# Nanobody design against an Aha1-like domain

The target was the Activator of Hsp90 ATPase homologue 1/2-like C-terminal domain-containing protein from Actinomycetes.

Target sequence: MTTTPSGFFQRRAEGPAVSFQRTFRAPAADVWDAITESDRLARWIGYWTGDPADGHVQFTMNAEGDENMTPARYDIRRCEPPTVLQVHTTDDFGTWDLIAELTEVEGVTTLTLSQIIDDVATIENTGPGWEYYLDRLVAAATGADPELIDFDDYYPAQQAYYLGIQQEVVDAG

Starting nanobody, numbered sequentially along the chain: QVQLVETGGGLVQPGGSLRLSCTASGFDVKYKTMTWYRQAPGKQRELVAVISAFFNRRNYTDSVRGRFTISRDNTKNMVYLQMNSLKPEDTAVYYCNVKKYDSWGQGTQVTVSS

Backbone model:
């Protein structure tokens, strides 16, 4: 199994970020549905309940044997269909700021997912984690089985790469 | 072979503290969702704390939030439960669990009594 890490450091107006890209031969609206409709999202990372018009949803991850995790409140900071979604949550140990951006050129949509970095020490773990979950998204979107993607193929195999990204963020600091 | 061994239990007065340890072998704790459960006499086993595999997210049952902290030391391949401000209702056998292999340790007894 070849897993090739591709996350990169990016300075953003929102702060330093680690960003990840995937491409889809599909309209931006279709990719948007795969990352925003609860039943579609559930195919690769988790599902949400509640009413987005309230400015937040309750999110439950479903891929890690996560029946023991309680739902997390995710605040919707930006929602500009079909191109920009920004969500935010805080748990007991950190802040999670995520920005999903879609651009479509000639029938190919590029998703850029950016995590704004609050604690550089998390990059070693979250880098391979997003590679894993984004590969599950691609599998769900292309008719492959996301459950055949194994967590153990990403770590420690990608550790050195993401320690390098961590150092880039520190050096920029 | 996957094994989990809990240590650090004991008798403590209300308001006191204990740190439980879970030593793992046969897998790396860094890459797995790890959970502490407890079981009081005559009750069902209940979730206490969880730390997720690669996003390192932590969650707690409401009755321990703010008092207990789950953590891990990947160098020693161990998971900890720091228990502060202990109450008599925290009395239970505490178990460490790794979800991927559905594997449990033998448990360690915590007794909070004046």
């Amino acid at each position: 199994m070849t897993t090739t890490p591709s996350g990169f450091f990016q300075r953003r107006a929102e702060g330093p970020a680690v960003s990840f890209q995937r491409t889809f031969r599909a309209p931006a609206a279709d990719v948007w549905d795969a990352i925003t409709e609860s039943d579609r999202l559930a195919r690769w990372i988790g599902y949400w309940t509640g009413d987005p018009a309230d400015g937040h949803v309750q999110f439950t991850m479903n891929a890690e044997g996560d029946e023991n995790m309680t739902p997390a409140r995710y605040d919707i900071r930006r929602c500009e269909p079909p191109t920009v979604l920004q969500v935010h949550t805080t748990d007991d140990f950190g802040t999670w700021d995520l920005i999903a951006e879609l651009t479509e050129v000639e029938g190919v949509t590029t998703l850029t997912l950016s995590q704004i970095i609050d604690d550089v020490a998390t990059i070693e773990n979250t880098g391979p984690g997003w590679e894993y979950y984004l590969d599950r998204l691609v599998a769900a979107a292309t008719g492959a089985d996301p459950e055949l993607i194994d967590f153990d193929d990403y770590y420690p195999a990608q550790q050195a790469y993401y320690l390098g990204i961590q150092q880039e963020v520190v050096d920029a600091g | 072979q996957v094994q989990l061994v809990e240590t650090g239990g004991g008798l403590v007065q209300p308001g006191g503290s204990l740190r439980l340890s879970c030593t793992a072998s046969g897998f790396d704790v860094k890459y797995k969702t790890m959970t502490w459960y407890r079981q009081a006499p005559g009750k069902q086993r209940e979730l206490v704390a969880v730390i997720s595999a690669f996003f390192n997210r932590r969650n707690y049952t409401d009755s321990v939030r703010g008092r207990f902290t789950i953590s891990r030391d990947n160098t020693k391949n161990m998971v900890y439960l720091q228990m502060n401000s202990l109450k008599p209702e925290d009395t239970a056998v505490y178990y460490c669990n790794v979800k991927k292999y559905d594997s449990w340790g033998q448990g360690t007894q915590v007794t909070v009594s004046s």

All structures and changes in binding described here were predicted by computation, and none was observed experimentally.

## The CDR1 and CDR2 loops

The first design carried F54Y and N56I in CDR2, and predicted binding was essentially unchanged. Tyr54 still lay against the target's Glu64, Tyr132, Tyr133 and Phe151, but lost Gly129 and a backbone hydrogen bond to Thr126. Ile56 reached Asn125 and Tyr155, where asparagine had only grazed the former. The pose shifted, with gains and losses apparently cancelling, and the starting nanobody remained the template.

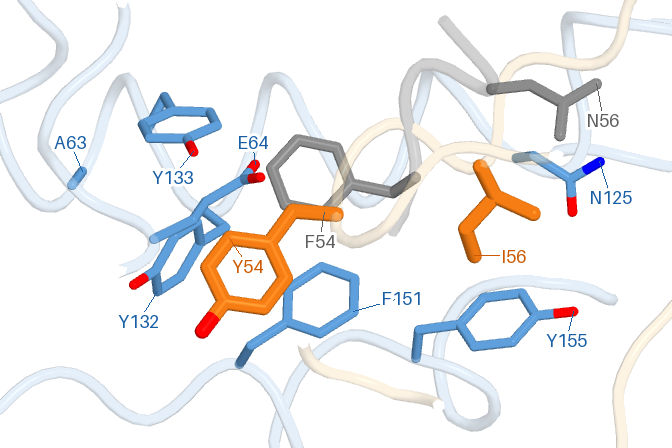
F54Y and N56I near the target's Glu64, Asn125 and Tyr133, with old side chains in gray, new ones in orange and target residues in blue. The close-ups each come from a single predicted structure, whose polar contacts are dashed; the description keeps to bonds found in a majority of the models.

With K30S and K32Y in CDR1, computed binding went down. The template's Lys30 and Lys32 had formed salt bridges with the target's Glu124 and Asp152, respectively. Neutral replacements could not do so, and no reliable complex was predicted.

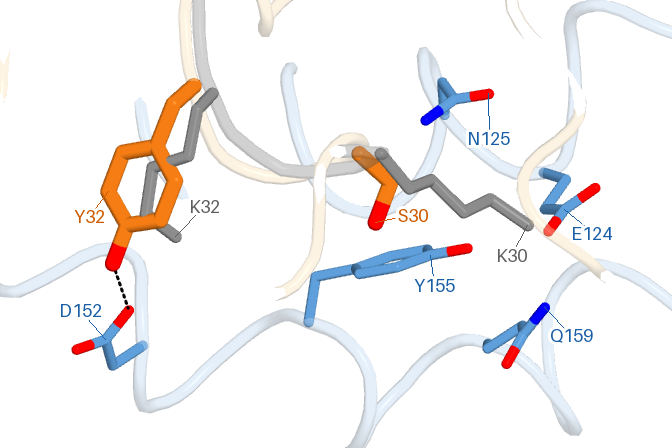
K30S and K32Y beside the target's Glu124, Asp152 and Tyr155.

The CDR2 pair R57D and R58L also scored below the template. Arg57 had rested against the target's Met61, Met69 and Trp96, and Arg58 against Phe93. The variant could not be placed with confidence, perhaps because shorter, non-basic side chains suited this surface poorly.

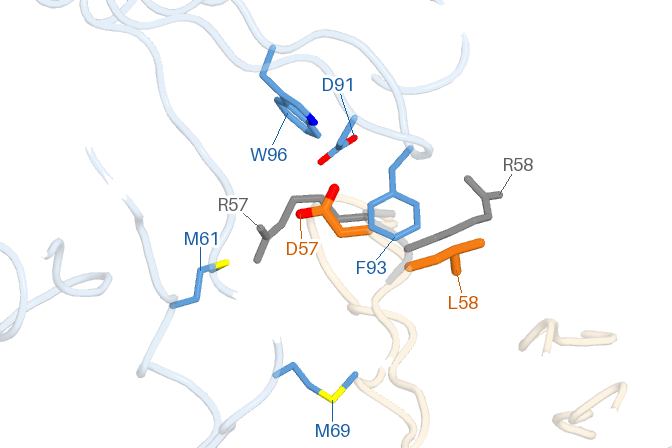
R57D and R58L with the target's Met61, Phe93 and Trp96.

Combining K32E with R57M reduced predicted binding. The pose was again uncertain, but glutamate would be expected to repel the target's Asp152, the former partner of Lys32. Methionine retained much of arginine's length without its charge, though its separate effect was unknown.

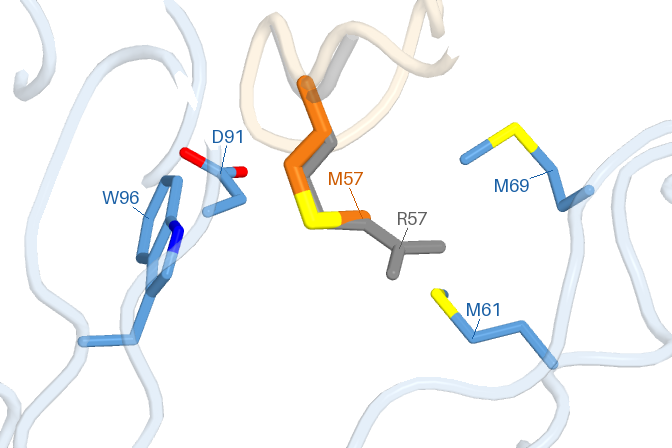
R57M laid onto the template's pose, near the target's Met61, Met69 and Trp96.

Y31I and F54V together greatly improved predicted binding. In CDR1, Ile31 kept the target's Tyr155 but released Pro156. Val54 touched the same target residues as phenylalanine (Glu64, Gly129, Tyr132, Tyr133 and Phe151), while its backbone hydrogen bond moved from Thr126 to Glu64. The binder's framework also engaged the target's Met69 and Thr70 through Leu47, Tyr60 and Asp62. A compact side chain may have let CDR2 settle more comfortably, although neither mutation was tested alone. This design became the template.

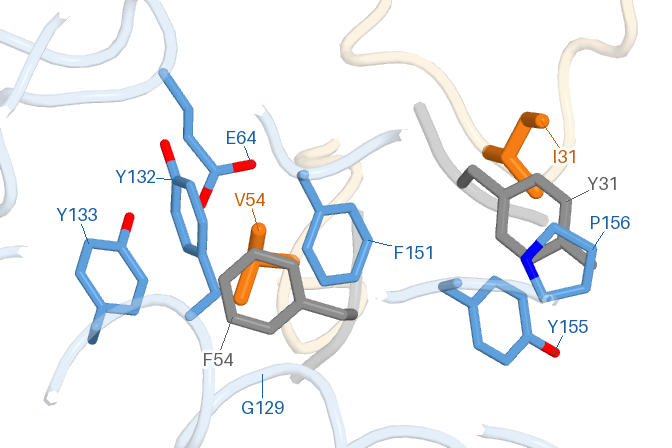
F54V and Y31I among the target's Glu64, Tyr133, Phe151 and Tyr155.

## The CDR2 turn and its flanks

Computed binding fell when S52T and A53L were introduced. Thr52 made fuller contact with the target's Glu64 than serine had, and Leu53 preserved alanine's interactions with Glu64 and Phe151. Elsewhere, the binder's Arg57 gained a salt bridge to Asp66, while its Tyr60 lost a backbone hydrogen bond to Thr70. These exchanges did not clearly explain the decline.

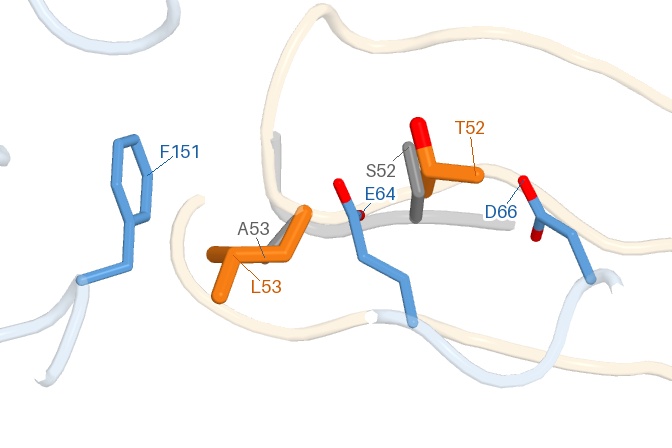
A53L and S52T next to the target's Glu64, Asp66 and Phe151.

A design bearing F55G and N59G scored far below the template. Phe55 had occupied a largely hydrophobic pocket formed by the target's Met61, Trp96, Thr126, Gly129, Trp130 and Tyr133. Asn59 had touched Met69 and hydrogen-bonded to the backbone of Thr70. Glycines would empty both sites and could loosen the loop, and no dependable pose emerged.

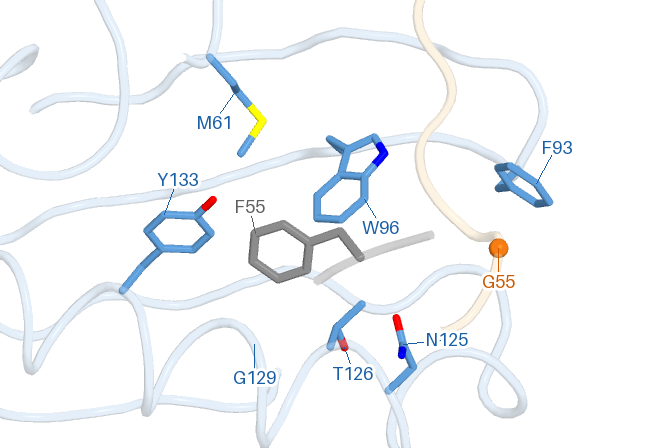
F55G laid onto the template's pose, with the target's Met61, Trp96 and Tyr133.

For K30L with V54I, predicted binding was reduced. Leu30 touched the target's Asn125 and Tyr155 but could not reproduce lysine's hydrogen bond to Tyr155. Ile54 kept valine's neighbours yet lost the backbone hydrogen bond to Glu64, and the binder's Thr33 also let go of that glutamate. Additional nonpolar surface apparently failed to compensate for the missing polar interactions.

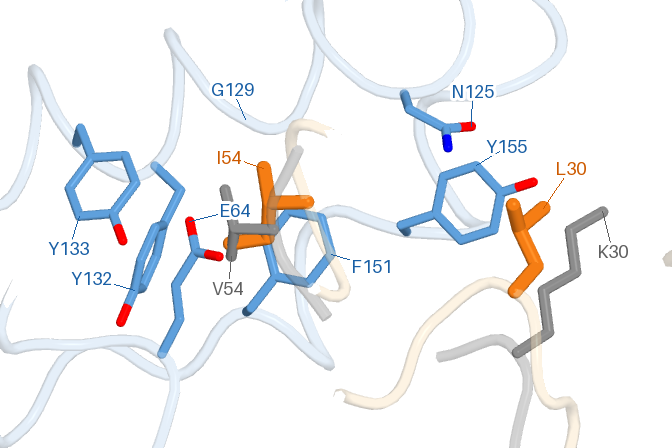
V54I and K30L near the target's Glu64, Phe151 and Tyr155.

The aromatic mutations R57F and R58F sent computed binding sharply down. Phe57 added the target's Trp96 to the existing Met61 contact, but Phe58 scarcely reached Phe93, against which arginine had lain. The binder's Ala53 and Tyr60 also lost their holds on Phe151 and Thr70. Rigid rings may have fitted less well than flexible arginines, and removing positive charge probably suited this acidic target poorly.

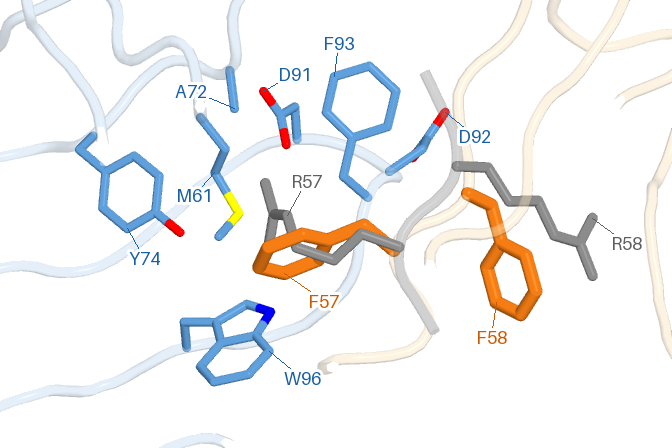
R57F and R58F facing the target's Met61, Phe93 and Trp96.

## The charged rim and the central pocket

V50R in CDR2, paired with K100Y in CDR3, lowered predicted binding. Arg50 merely retained valine's contact with the target's Met69, and the binder's hydrogen bonds from Asn59 and Tyr60 to Thr70 disappeared. Tyr100 touched Gly65 instead of forming lysine's salt bridges with Asp150 and Asp152, probably a poor exchange.

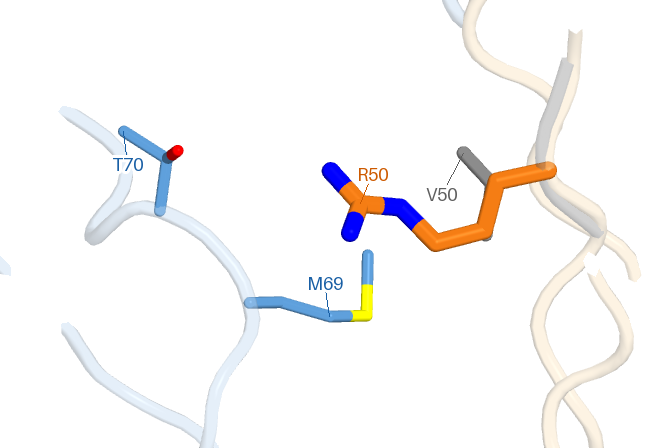
V50R beside the target's Met69 and Thr70, with the previous binder laid onto the new pose.

The design with F55L and K100N likewise scored below the template. Leu55 stayed in the target's hydrophobic pocket but no longer reached Met61, and Asn100 found no stable partner after leaving Asp150 and Asp152. Either incomplete filling of the pocket or the lost charge pairing could have been responsible.

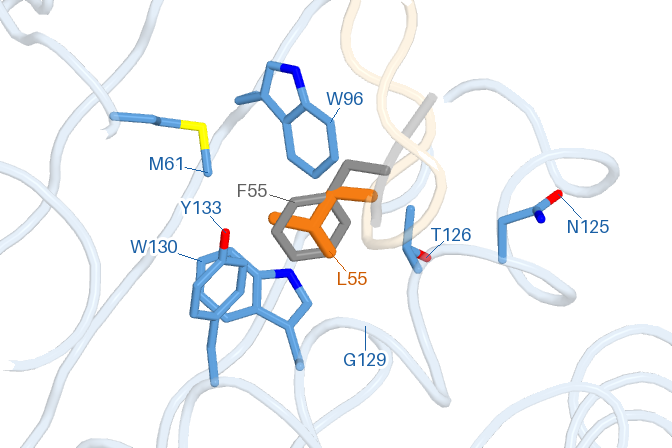
F55L among the target's Met61, Trp96, Trp130 and Tyr133.

Predicted binding improved with K30N and I31H. Asn30 preserved the hydrogen bond to the target's Tyr155. Whereas Ile31 had touched only Tyr155, His31 also reached Phe151 and hydrogen-bonded to Asn125, as a polar ring could on such a mixed surface. The binder's Ser52 gained a hydrogen bond to Glu64, although Thr33 lost its own. Both mutations were carried into the template.

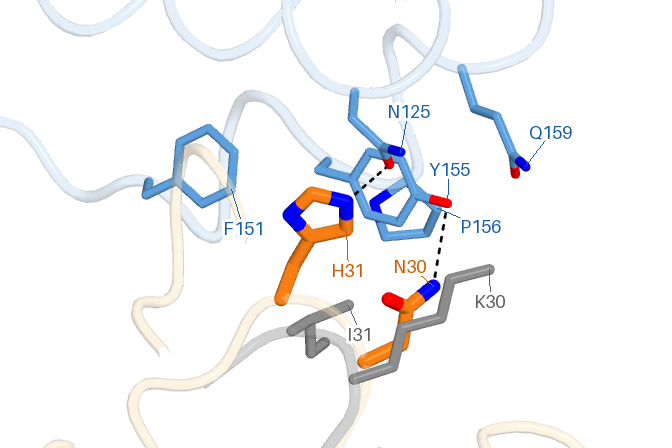
I31H and K30N with the target's Asn125, Phe151 and Tyr155.

After K32Y and V54K, computed binding dropped steeply. Tyr32 only brushed the target's Asp152, forfeiting the salt bridge. Lys54 gained a salt bridge with Glu64 and a hydrogen bond to the Ala63 backbone, but left Gly129, while the binder's His31 parted from Asn125. Placing a charge among the target's aromatic rings may have cost more than the new polar interactions returned.

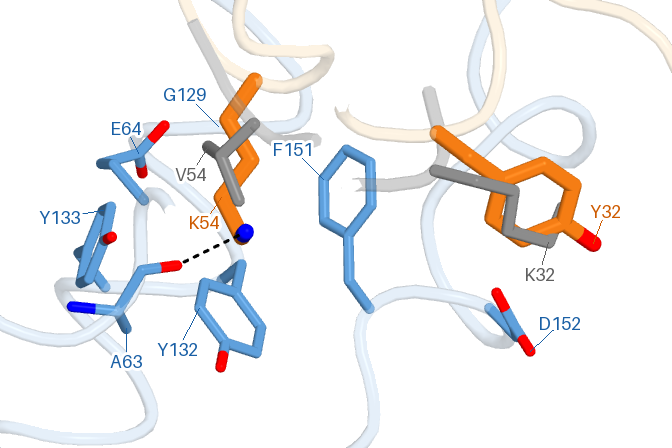
V54K and K32Y near the target's Glu64, Tyr133 and Asp152.

## Contacts around Tyr155 and the Glu64 loop

H31Y, which restored the original tyrosine, was combined with K99R in CDR3, and computed binding went up. Tyr31 gave up the target's Asn125 and Phe151 to lie against Tyr155 and Pro156. Lys99 had touched only Gly65, whereas Arg99 also met Glu64 and hydrogen-bonded to the Ala63 backbone, plausibly through its broader guanidinium group. CDR2 exchanged hydrogen bonds to Glu64 for backbone bonds from Ala53 and Phe55 to Asn125. The credit could not be divided between the mutations, and both entered the template.

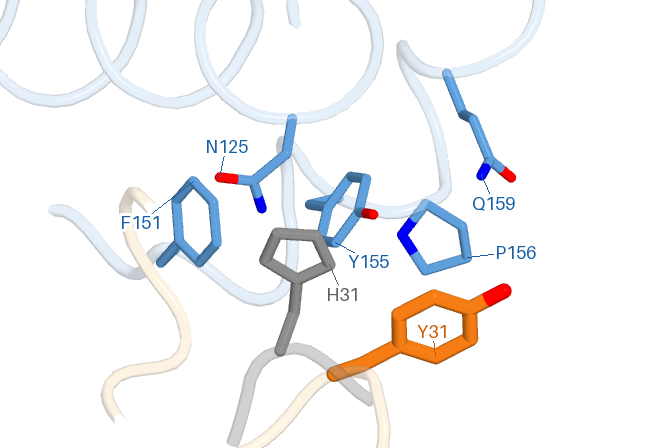
H31Y beside the target's Asn125, Tyr155 and Pro156.

Y31V with R57K scored far below this template. Val31 held the target's Tyr155 but not Pro156. Lys57 kept Met61 and added Trp96, but paired with Asp91 instead of Asp66, the partner of Arg57. The binder's Ala53 also withdrew from Asn125 and Phe151. Since the similarly aliphatic Ile31 had appeared in an improved design, the lysine was the likelier cause, though this was not isolated.

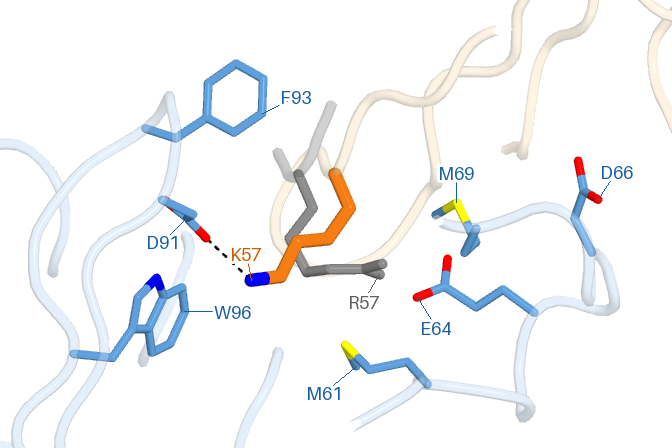
R57K with the target's Met61, Asp66, Asp91 and Trp96.

Predicted binding was reduced by the pair K32R and N56Y. Arg32 maintained the salt bridge to the target's Asp152. Tyr56, replacing an asparagine that had hardly engaged the target, contacted Phe93, Asn125 and Tyr155 and hydrogen-bonded to the last. The contacts offered no explanation for the decline.

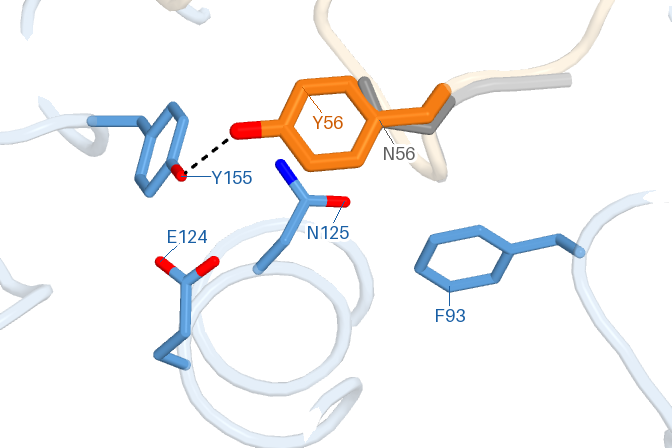
N56Y near the target's Phe93, Asn125 and Tyr155.

With R58M and R99N, computed binding went down. Met58 only skimmed the target's Asp92 and Phe93, where arginine had rested firmly on Phe93. Asn99, presumably too short, lost the interactions with Ala63, Glu64 and Gly65. The template was retained.

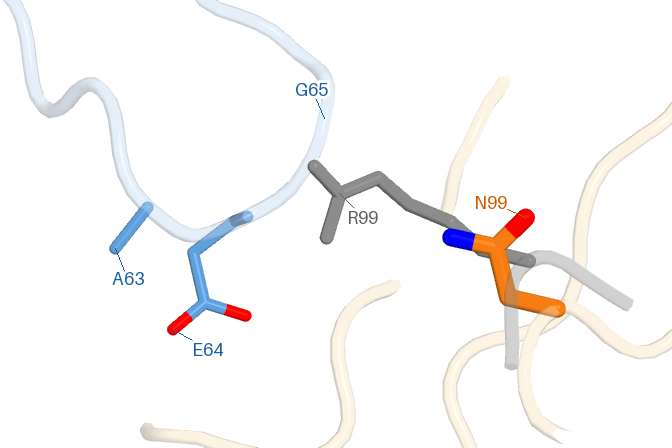
R99N opposite the target's Ala63, Glu64 and Gly65.

## What the target asked of a binder

The best design overall was the one produced by H31Y and K99R. It differed from the starting nanobody by K30N, F54V and K99R, had a confidently modelled interface and was predicted to bind far better.

Final sequence: QVQLVETGGGLVQPGGSLRLSCTASGFDVNYKTMTWYRQAPGKQRELVAVISAVFNRRNYTDSVRGRFTISRDNTKNMVYLQMNSLKPEDTAVYYCNVRKYDSWGQGTQVTVSS

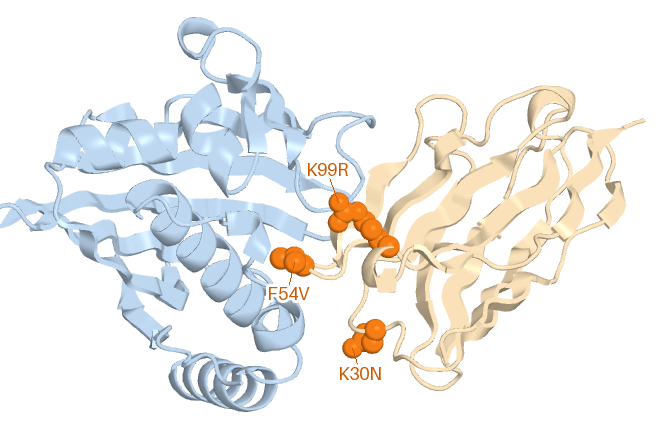
The final complex, with the target in pale blue, the binder in pale orange and side chains that differ from the start as orange spheres.

Because mutations came in pairs, preferences at individual positions remained inferences. The predictions favored a nonpolar CDR2 core, with Phe55 filling the target's pocket between Met61, Trp96, Trp130 and Tyr133, and compact Val54 beside Tyr132 and Phe151. Small residues at binder positions 52 and 53 accompanied this arrangement, while Val50 and Asn59 met the target's Asp66–Thr70 stretch. Position 31 accepted several side chains that contacted the target's Tyr155, with tyrosine also covering Pro156.

Around this core, the predictions favored basic binder residues: Lys32 and Lys100 for the target's Asp150–Asp152 patch, Arg57 for Met61 and Asp66, Arg58 for Phe93, and Arg99 for the Ala63–Gly65 loop. They weighed against removing these charges, shrinking residue 55 or placing a charge at position 54. Even exchanges of lysine and arginine at positions 32 and 57 came with weaker predicted binding, and extra contacts from bulkier side chains did not reliably help.